Interviewer: The target is a 2'-5' RNA ligase from Algoriphagus: MKNMQKYFLAILPPQEFLEKVEELKLHLREKFNVKYALKSPAHVTVKMPFSYDEHKEEKLASMLQDFCSNKSTFGMRVKGVDTFGKRVIFLDIKAEQDLYTFQSDLKKFLKTQVHLPDELSDRNYHPHMTVAFKDLKRQIFEAVFQEVKEAKLESEFQVSELTLLKRLDGKWSPHMNFLLKN

The starting nanobody, numbered sequentially rather than by an antibody scheme, is: EVQLVESGGGLVQAGDSLRLSCTASGRTSNLYAMAWFRQAPGKEREFVSVIFLAIELGDYADSVRGRFSISADSAKNTVYLQMNSLKPEDTAVYYCAVETITPRGDVLGPDGYTHWGQGTQVTVSS

The two are predicted to dock like this:
Amino acid sequence: MKNMQKYFLAILPPQEFLEKVEELKLHLREKFNVKYALKSPAHVTVKMPFSYDEHKEEKLASMLQDFCSNKSTFGMRVKGVDTFGKRVIFLDIKAEQDLYTFQSDLKKFLKTQVHLPDELSDRNYHPHMTVAFKDLKRQIFEAVFQEVKEAKLESEFQVSELTLLKRLDGKWSPHMNFLLKN
Amino acid sequence: EVQLVESGGGLVQAGDSLRLSCTASGRTSNLYAMAWFRQAPGKEREFVSVIFLAIELGDYADSVRGRFSISADSAKNTVYLQMNSLKPEDTAVYYCAVETITPRGDVLGPDGYTHWGQGTQVTVSS
């Protein structure tokens, strides 16, 4: 019998920066009651959420590790704040070609080898690190945007692993990590 | 290059619903946003709705919020505008627009878009 669970694949920033982004999100909760982004750790999505049989999770992990073992690490820079309309505020990713190539290769691998279809967002990829969405009301949008800008969050790091997140009790938690090739 | 074809316009009465479609052809990936604008006679083209394809999330002009909804069907390369509770003030030519992978400006205004459809007429009688 299948036991379908929800997963997605993302790049998480180093712990020090992850904690700074989480502190900002907690501040937004306290000041504005904007808190939906707290349901996941700071991340940059590279594969949109999908359903998968939990009984096959170890096979999936093995396939993802095999994929990642053939991929070199690459740099990523988080700098600046941007928005999708007045609905989402995010930290901007100054992405270089390596990230786009990694995401494209992962998408093809997942489609052909894991049989996970491309979602609309996977085909129209725009990397970002969300700090406020869903419960971000229009009346407070500008105030929240200025607060996020004033935080001046910035980081530059090497991406050395891919993270599989799993949906548990209404939240997304890091579940497994797969190492890229040094 | 991407090409856009709108359909679904027509004459309806106030309070009716109508669904507009915008089908993309040619290059149908690596798109940033698809949007609906409208232009009534003697007026400037105004923003109606946008869908941000990277997050599949819609946004709306205040005049239509709560009545209109935007969605996408990736299997058909089509974006829909569901228009409920139509008013005579909604009478206009409706245009579909798309912006590519590199954002160029304010996508809540017409200057943010590089590709446009031919338009479809919506007329709402009282």
């Amino acid at each position: 019998m299948k036991n379908m669970q929800k997963y997605f694949l993302a790049i998480l920033p180093p712990q020090e920066f992850l904690e700074k982004v989480e502190e900002l999100k907690l501040h937004l909760r306290e000041k504005f009651n904007v808190k939906y982004a707290l349901k996941s750790p700071a991340h940059v999505t590279v594969k949109m959420p999908f359903s998968y049989d939990e009984h096959k999770e170890e096979k999936l992990a093995s396939m993802l590790q095999d994929f990642c073992s053939n991929k070199s690490t690459f740099g990523m820079r988080v700098k600046g704040v941007d928005t999708f309309g007045k609905r989402v505020i995010f930290l901007d990713i100054k992405a270089e070609q390596d990230l786009y190539t990694f995401q494209s290769d992962l998408k093809k691998f997942l489609k052909t080898q894991v049989h996970l279809p491309d979602e609309l967002s996977d085909r129209n990829y725009h990397p970002h690190m969300t700090v406020a969405f869903k419960d971000l009301k229009r009346q407070i949008f500008e105030a929240v945007f200025q607060e996020v800008k004033e935080a001046k969050l910035e980081s530059e790091f090497q991406v050395s692993e891919l993270t599989l997140l799993k949906r548990l009790d209404g939240k997304w938690s890091p579940h497994m990590n797969f190492l890229l090739k040094n | 290059e991407v090409q856009l074809v709108e359909s679904g316009g027509g004459l309806v009465q106030a309070g009716d619903s109508l669904r507009l479609s915008c089908t993309a052809s040619g290059r149908t990936s690596n798109l940033y946003a698809m949007a609906w604008f409208r232009q009534a006679p003697g007026k400037e083209r105004e923003f109606v709705s946008v869908i941000f394809l990277a997050i599949e999330l819609g946004d709306y002009a205040d005049s239509v919020r709560g009545r209109f909804s935007i969605s996408a069907d990736s299997a058909k390369n089509t974006v829909y505008l569901q228009m409920n509770s139509l008013k005579p003030e909604d009478t206009a030519v409706y245009y579909c627009a798309v912006e590519t992978i590199t954002p160029r400006g304010d996508v809540l205004g017409p200057d943010g878009y590089t590709h446009w459809g031919q338009g479809t007429q919506v007329t709402v009688s009282s």

How does it sit?

Designer: Mostly on CDR2, which lies across the target's F84–V88 and L120–H126 stretches. CDR1 hydrogen-bonds to target R123 and N124, and binder D59 forms a salt bridge with target R138. All structures here, and all verdicts on whether binding rises, falls or holds, come from computation rather than measurement.

Interviewer: What does L57I do to the binder?

Designer: L57, in CDR2, rests against target R87. The design scores level with the start, which remains the incumbent. Isoleucine, similarly sized and nonpolar, keeps that contact.

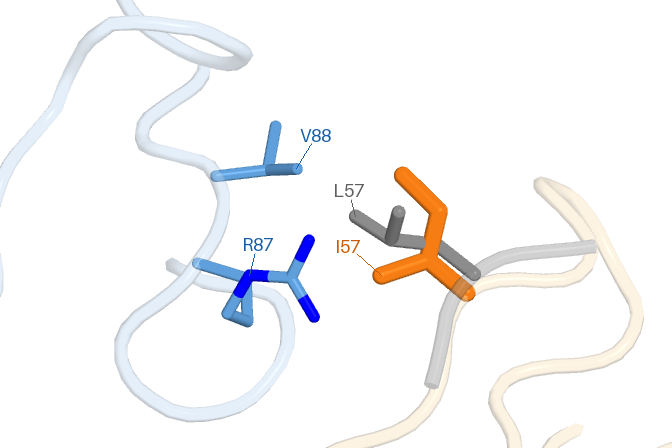
L57I near target R87 and V88, with the old side chain gray, the new orange and target residues blue. Only one of the repeated predictions is pictured each time, with dashes for its possible hydrogen bonds; a bond that most other predictions lack is treated as absent in the text.

Interviewer: And F52W+A54P?

Designer: In CDR2, F52 lies against target F84 and G85, while A54 touches H126 and hydrogen-bonds to S121 through its backbone. Computed binding goes up, making this the incumbent. Those contacts persist and proline adds target N124, though binder D59 loses a hydrogen bond to target K86. A broader ring or stiffer loop could be responsible.

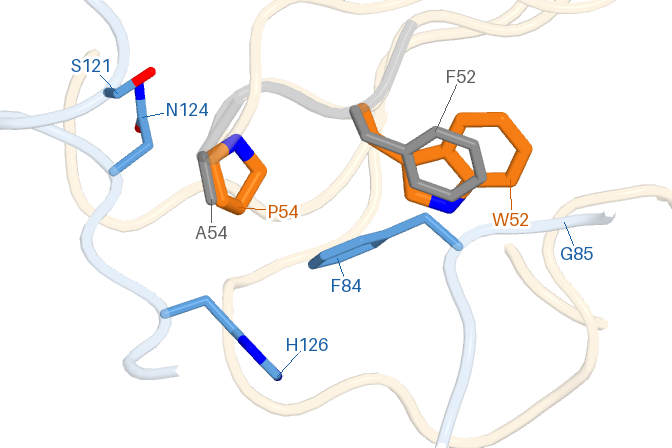
F52W+A54P near target F84, G85, N124 and H126.

Interviewer: What about P54S+E56G+L57I+G105R?

Designer: P54 meets target S121, N124 and H126, E56 meets L120, and L57 meets R87; G105, in CDR3, has no lasting contact. This design underperforms in silico. Serine gives up N124 and glycine L120, so thinner packing is a plausible cause.

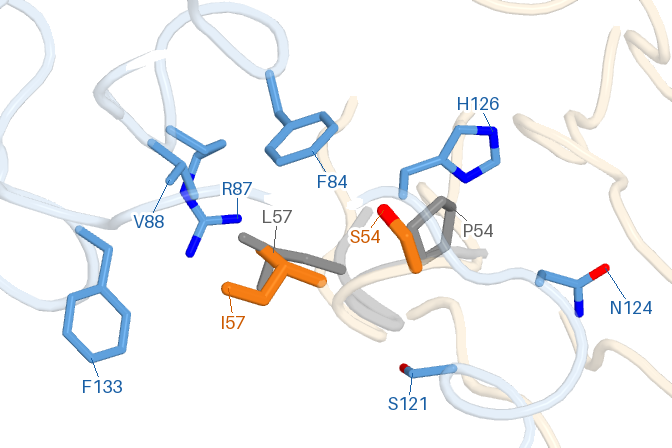
P54S and L57I near target R87, S121, N124 and H126.

Interviewer: L53D?

Designer: CDR2's L53 nestles against target L120 and N124. The substitution is predicted to be severely damaging, and no reliable binding arrangement emerges. Burying a charge beside a leucine is probably costly.

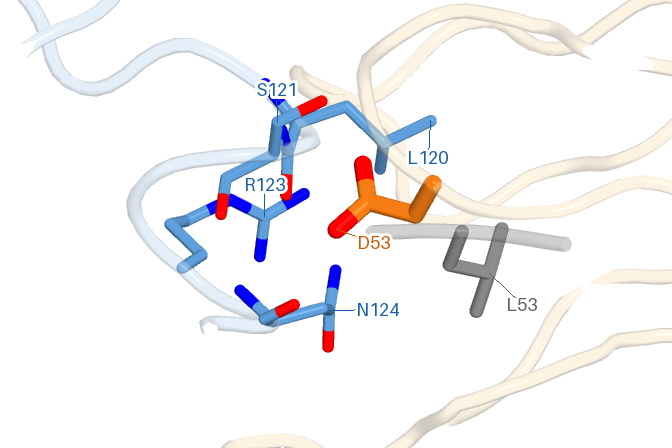
L53D, overlaid on the earlier pose, near target L120 and N124.

Interviewer: How does P54S fare alone?

Designer: Proline touches target N124 and H126 and bonds to S121. The design scores below the incumbent. Serine keeps the bond but loses N124, suggesting that the ring's packing or rigidity helps in this background.

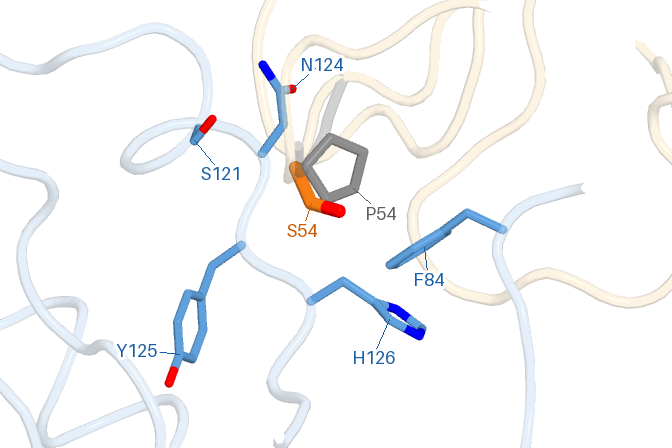
P54S near target S121, N124 and H126.

Interviewer: And L108Y?

Designer: L108, in CDR3, has no consistent partner in the incumbent. The substitution is predicted to be tolerated, without gain, and isn't kept. Tyrosine reaches target G85 and hydrogen-bonds to K86's backbone, perhaps offset by losses such as binder L57's contact with target R87.

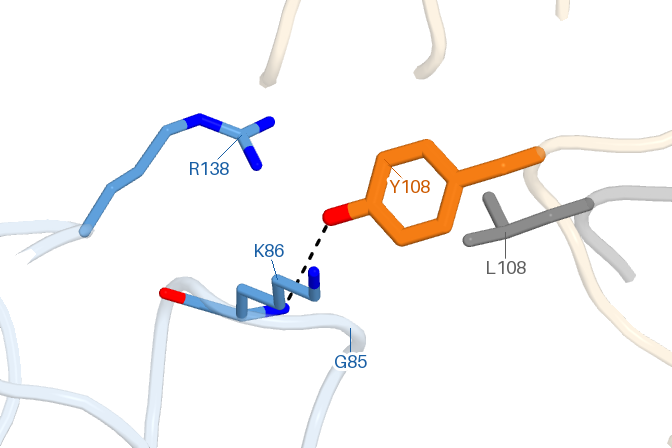
L108Y near target G85 and K86.

Interviewer: What of P54S+D111S?

Designer: P54 contacts target S121, N124 and H126; CDR3's D111 stays clear. The pair ranks worse. S111 also stays clear and S54 again loses N124, so position 54 may suffice to explain it.

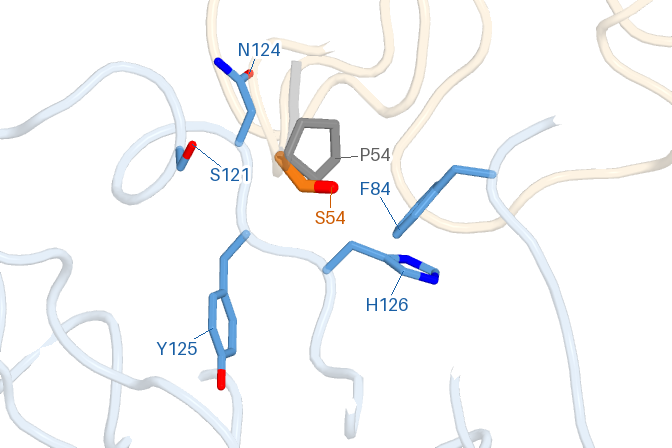
P54S near target S121, N124 and H126.

Interviewer: And N30G+P54S+L57I+L108Y?

Designer: CDR1's N30 bonds through its backbone to target R123 and N124. P54 has those same partners, S121, N124 and H126; L57 touches R87, and L108 is free. This design outperforms the incumbent in silico and replaces it. G30 keeps the backbone bonds, S54 loses N124, I57 adds F133, and Y108 engages G85 and K86. Binder framework residue S74 gains a hydrogen bond to target E119. Glycine may let CDR1 settle, but the credit belongs to the combination.

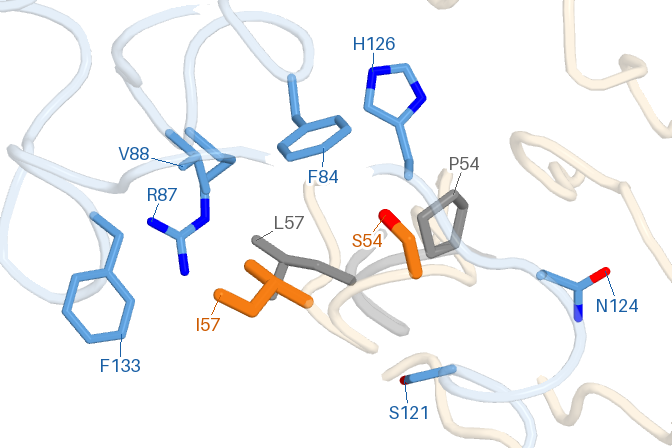
P54S and L57I near target R87, H126 and F133.

Interviewer: What does P103R do?

Designer: P103, in CDR3, makes no sustained contact. Computed binding goes up, and this becomes the incumbent. Arginine finds no lasting partner either, so the contacts don't explain the gain.

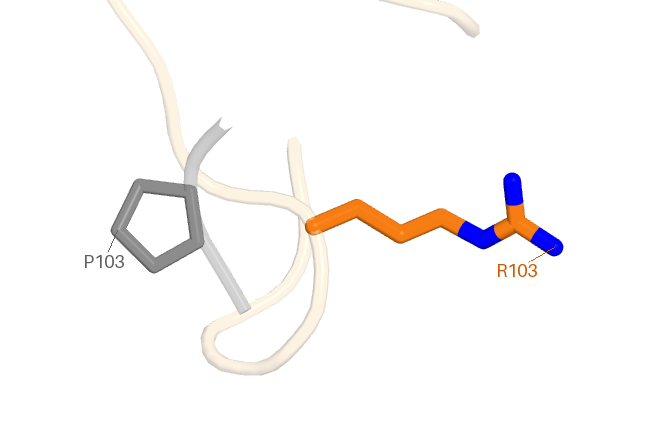
P103R, with no target residue close enough to draw.

Interviewer: G30N+Y108S?

Designer: G30 bonds to target R123 and N124; Y108 engages G85 and K86. The design ranks worse. Asparagine keeps the backbone bonds, while the short serine loses tyrosine's contacts. That loss may matter, though neither substitution is isolated.

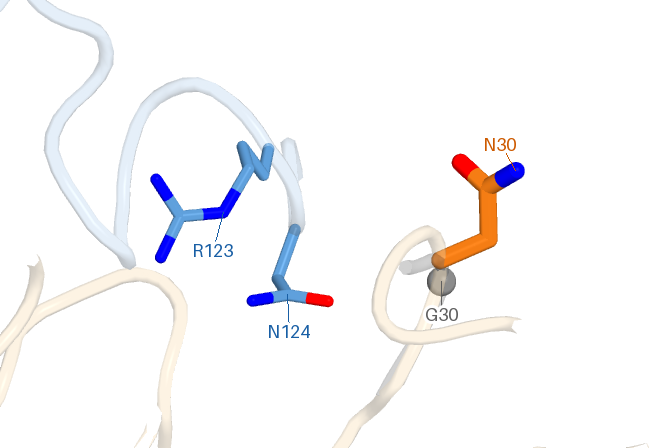
G30N near target R123 and N124.

Interviewer: How about I101K+G112A?

Designer: Both sit in CDR3, where I101 grazes target N124, Y125 and H126 and G112 stands apart. Computed binding is essentially unchanged, and the incumbent stays. Neither new residue engages, suggesting those glancing contacts contribute little.

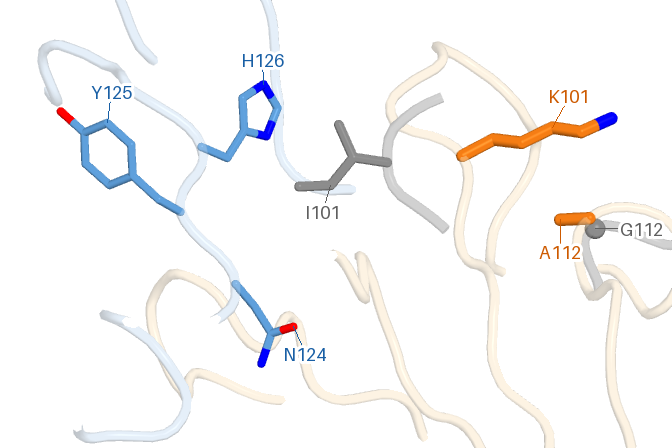
I101K+G112A near target N124, Y125 and H126.

Interviewer: And G30P+L53V+S54T+G58S?

Designer: G30 bonds to target R123 and N124, L53 to S121, and G58 to R87, all through the backbone; S54 touches H126. The design scores far below the incumbent. Proline, lacking an amide hydrogen, loses position 30's bonds. V53 loses the backbone-to-backbone bond with S121, although T54 bonds to that residue and S58 keeps R87. Disturbed backbone pairing is a likely cause.

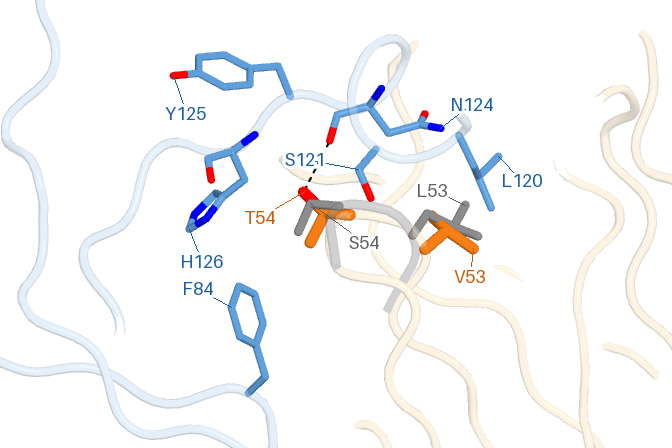
L53V and S54T near target L120, S121, N124 and H126.

Interviewer: D59E+R104G?

Designer: D59, in CDR2, touches target R87 and pairs with R138; CDR3's R104 brushes D82 and H126. The pair underperforms in silico. Glutamate keeps the salt bridge and glycine touches nothing, so the contacts offer little explanation.

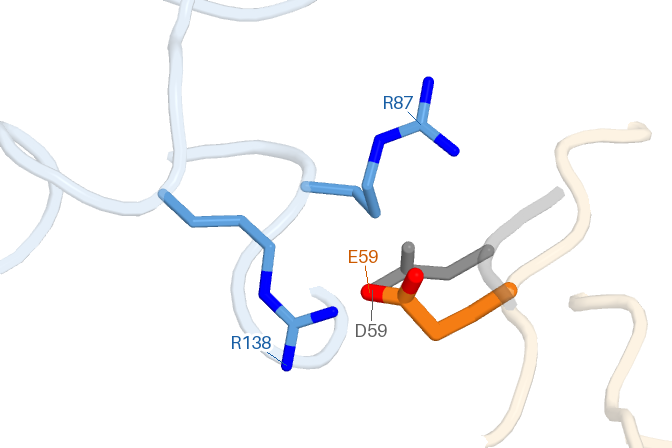
D59E near target R87 and R138.

Interviewer: What about S29L+W52Y+E56M+I57Y?

Designer: CDR1's S29 skims target R123 and N124. W52 covers F84, G85 and R87, E56 hydrogen-bonds to S121, and I57 touches R87 and F133. Computed binding goes down sharply. L29 still only skims, Y52 keeps just F84, and methionine loses the S121 bonds. Y57 bonds to R87, but binder G58 no longer does, so the bulkier ring may displace the loop.

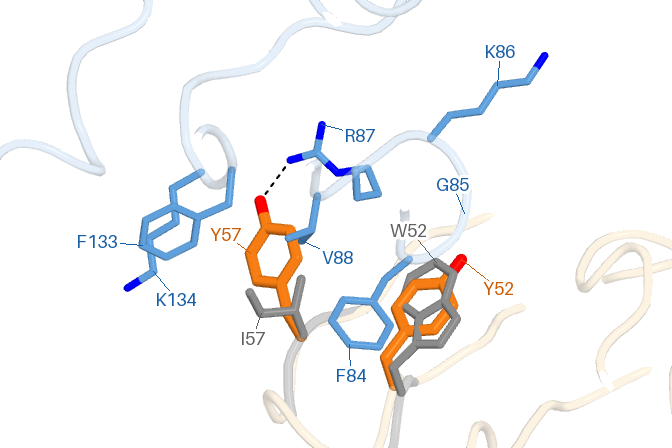
W52Y and I57Y near target F84, R87, V88 and K134.

Interviewer: And S29E+D59G?

Designer: S29 is peripheral, near target R123 and N124, while D59 holds the R138 salt bridge. The design ranks far worse. Glycine loses that bridge; E29 gains one with target K107 but approaches the similarly charged D118. Either the lost bridge or the repulsion could hurt.

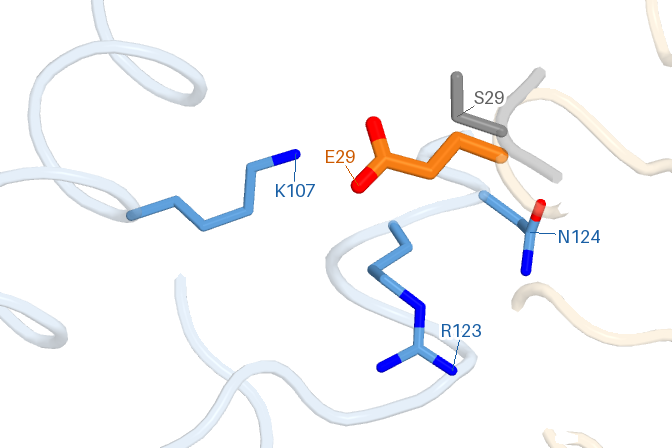
S29E near target K107, R123 and N124.

Interviewer: L31D+S54D+I55T+D59T?

Designer: CDR1's L31 bonds through its backbone to target N124. S54 touches H126, I55 lies against F84 and V88, and D59 pairs with R138. The set is predicted to be highly damaging, leaving no dependable pose. Added acids, reduced nonpolar surface and the removal of D59's charge could all contribute.

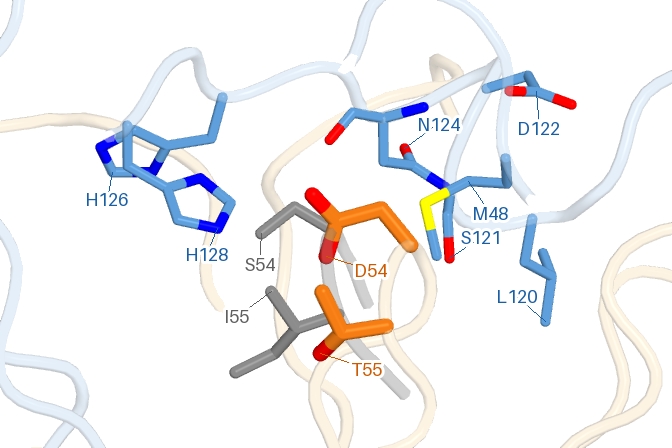
S54D and I55T, overlaid on the earlier pose, near target S121, H126 and H128.

Interviewer: How does T28S+Y32V+W52Y+I55M fare?

Designer: In CDR1, T28 grazes target R123 and N124, and Y32 lies against F84 and H126. W52 and I55 also contact F84. It scores far below the incumbent. S28 remains marginal, Y52 keeps tryptophan's partners, and V32 loses F84. Methionine reaches H128 and F133, but binder L53 and E56 lose bonds to target S121. Lost aromatic packing and a shifted CDR2 are plausible causes.

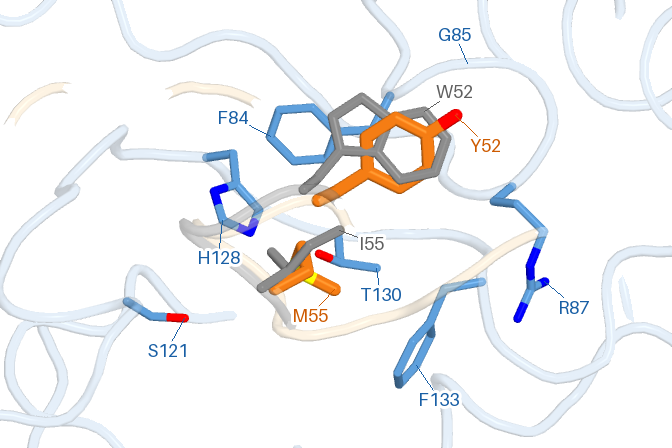
W52Y and I55M near target F84, H128 and F133.

Interviewer: And S29T+I55F?

Designer: S29 skims target R123 and N124; I55 sits against F84 and V88. Computed binding goes down. Threonine changes little. Phenylalanine reaches H128 and F133, and the same S121 bonds disappear as with methionine, hinting that bulk here nudges CDR2 out of place.

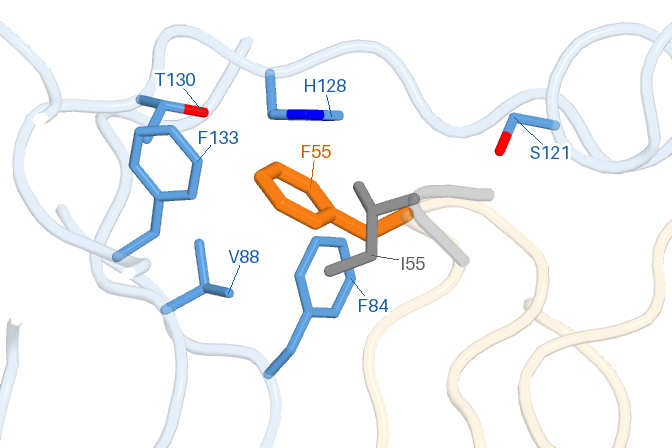
I55F near target F84, V88, H128 and F133.

Interviewer: Which design comes out best?

Designer: The one carrying N30G+F52W+A54S+L57I+P103R+L108Y. It ranks far better than the start, with a confidently predicted interface: EVQLVESGGGLVQAGDSLRLSCTASGRTSGLYAMAWFRQAPGKEREFVSVIWLSIEIGDYADSVRGRFSISADSAKNTVYLQMNSLKPEDTAVYYCAVETITRRGDVYGPDGYTHWGQGTQVTVSS

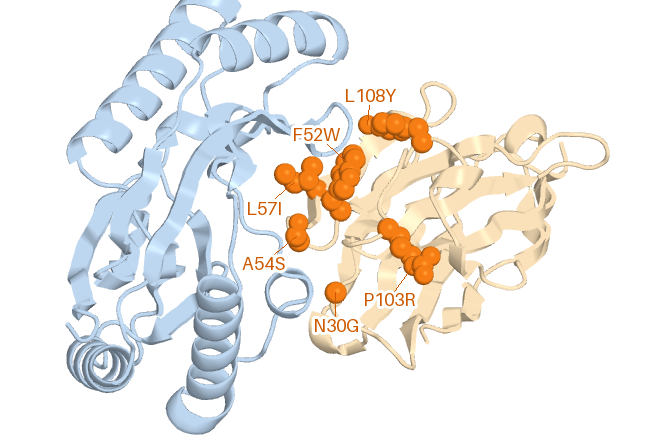
The final complex, target pale blue and binder pale orange, with side chains that differ from the start as orange spheres.

Interviewer: What does this target want from a binder?

Designer: The predictions favor a closely fitted CDR2: tryptophan at 52 and isoleucine at 55 against target F84, leucine at 53 by S121 and N124, glutamate at 56 bonding to S121, an aliphatic residue at 57 on R87, and aspartate at 59 facing R138. Position 54 depends on context: proline beats serine in one background, yet the best design has serine.

Around that core, they favor glycine at binder position 30, with its backbone bonded to target R123 and N124, tyrosines at 32 and 108, and, for unclear reasons, arginine at 103. The clearest thing to avoid is aspartate at 53. Proline at 30, bulkier residues at 55 and losing the acid at 59 also look unfavorable, though each appears only alongside other substitutions.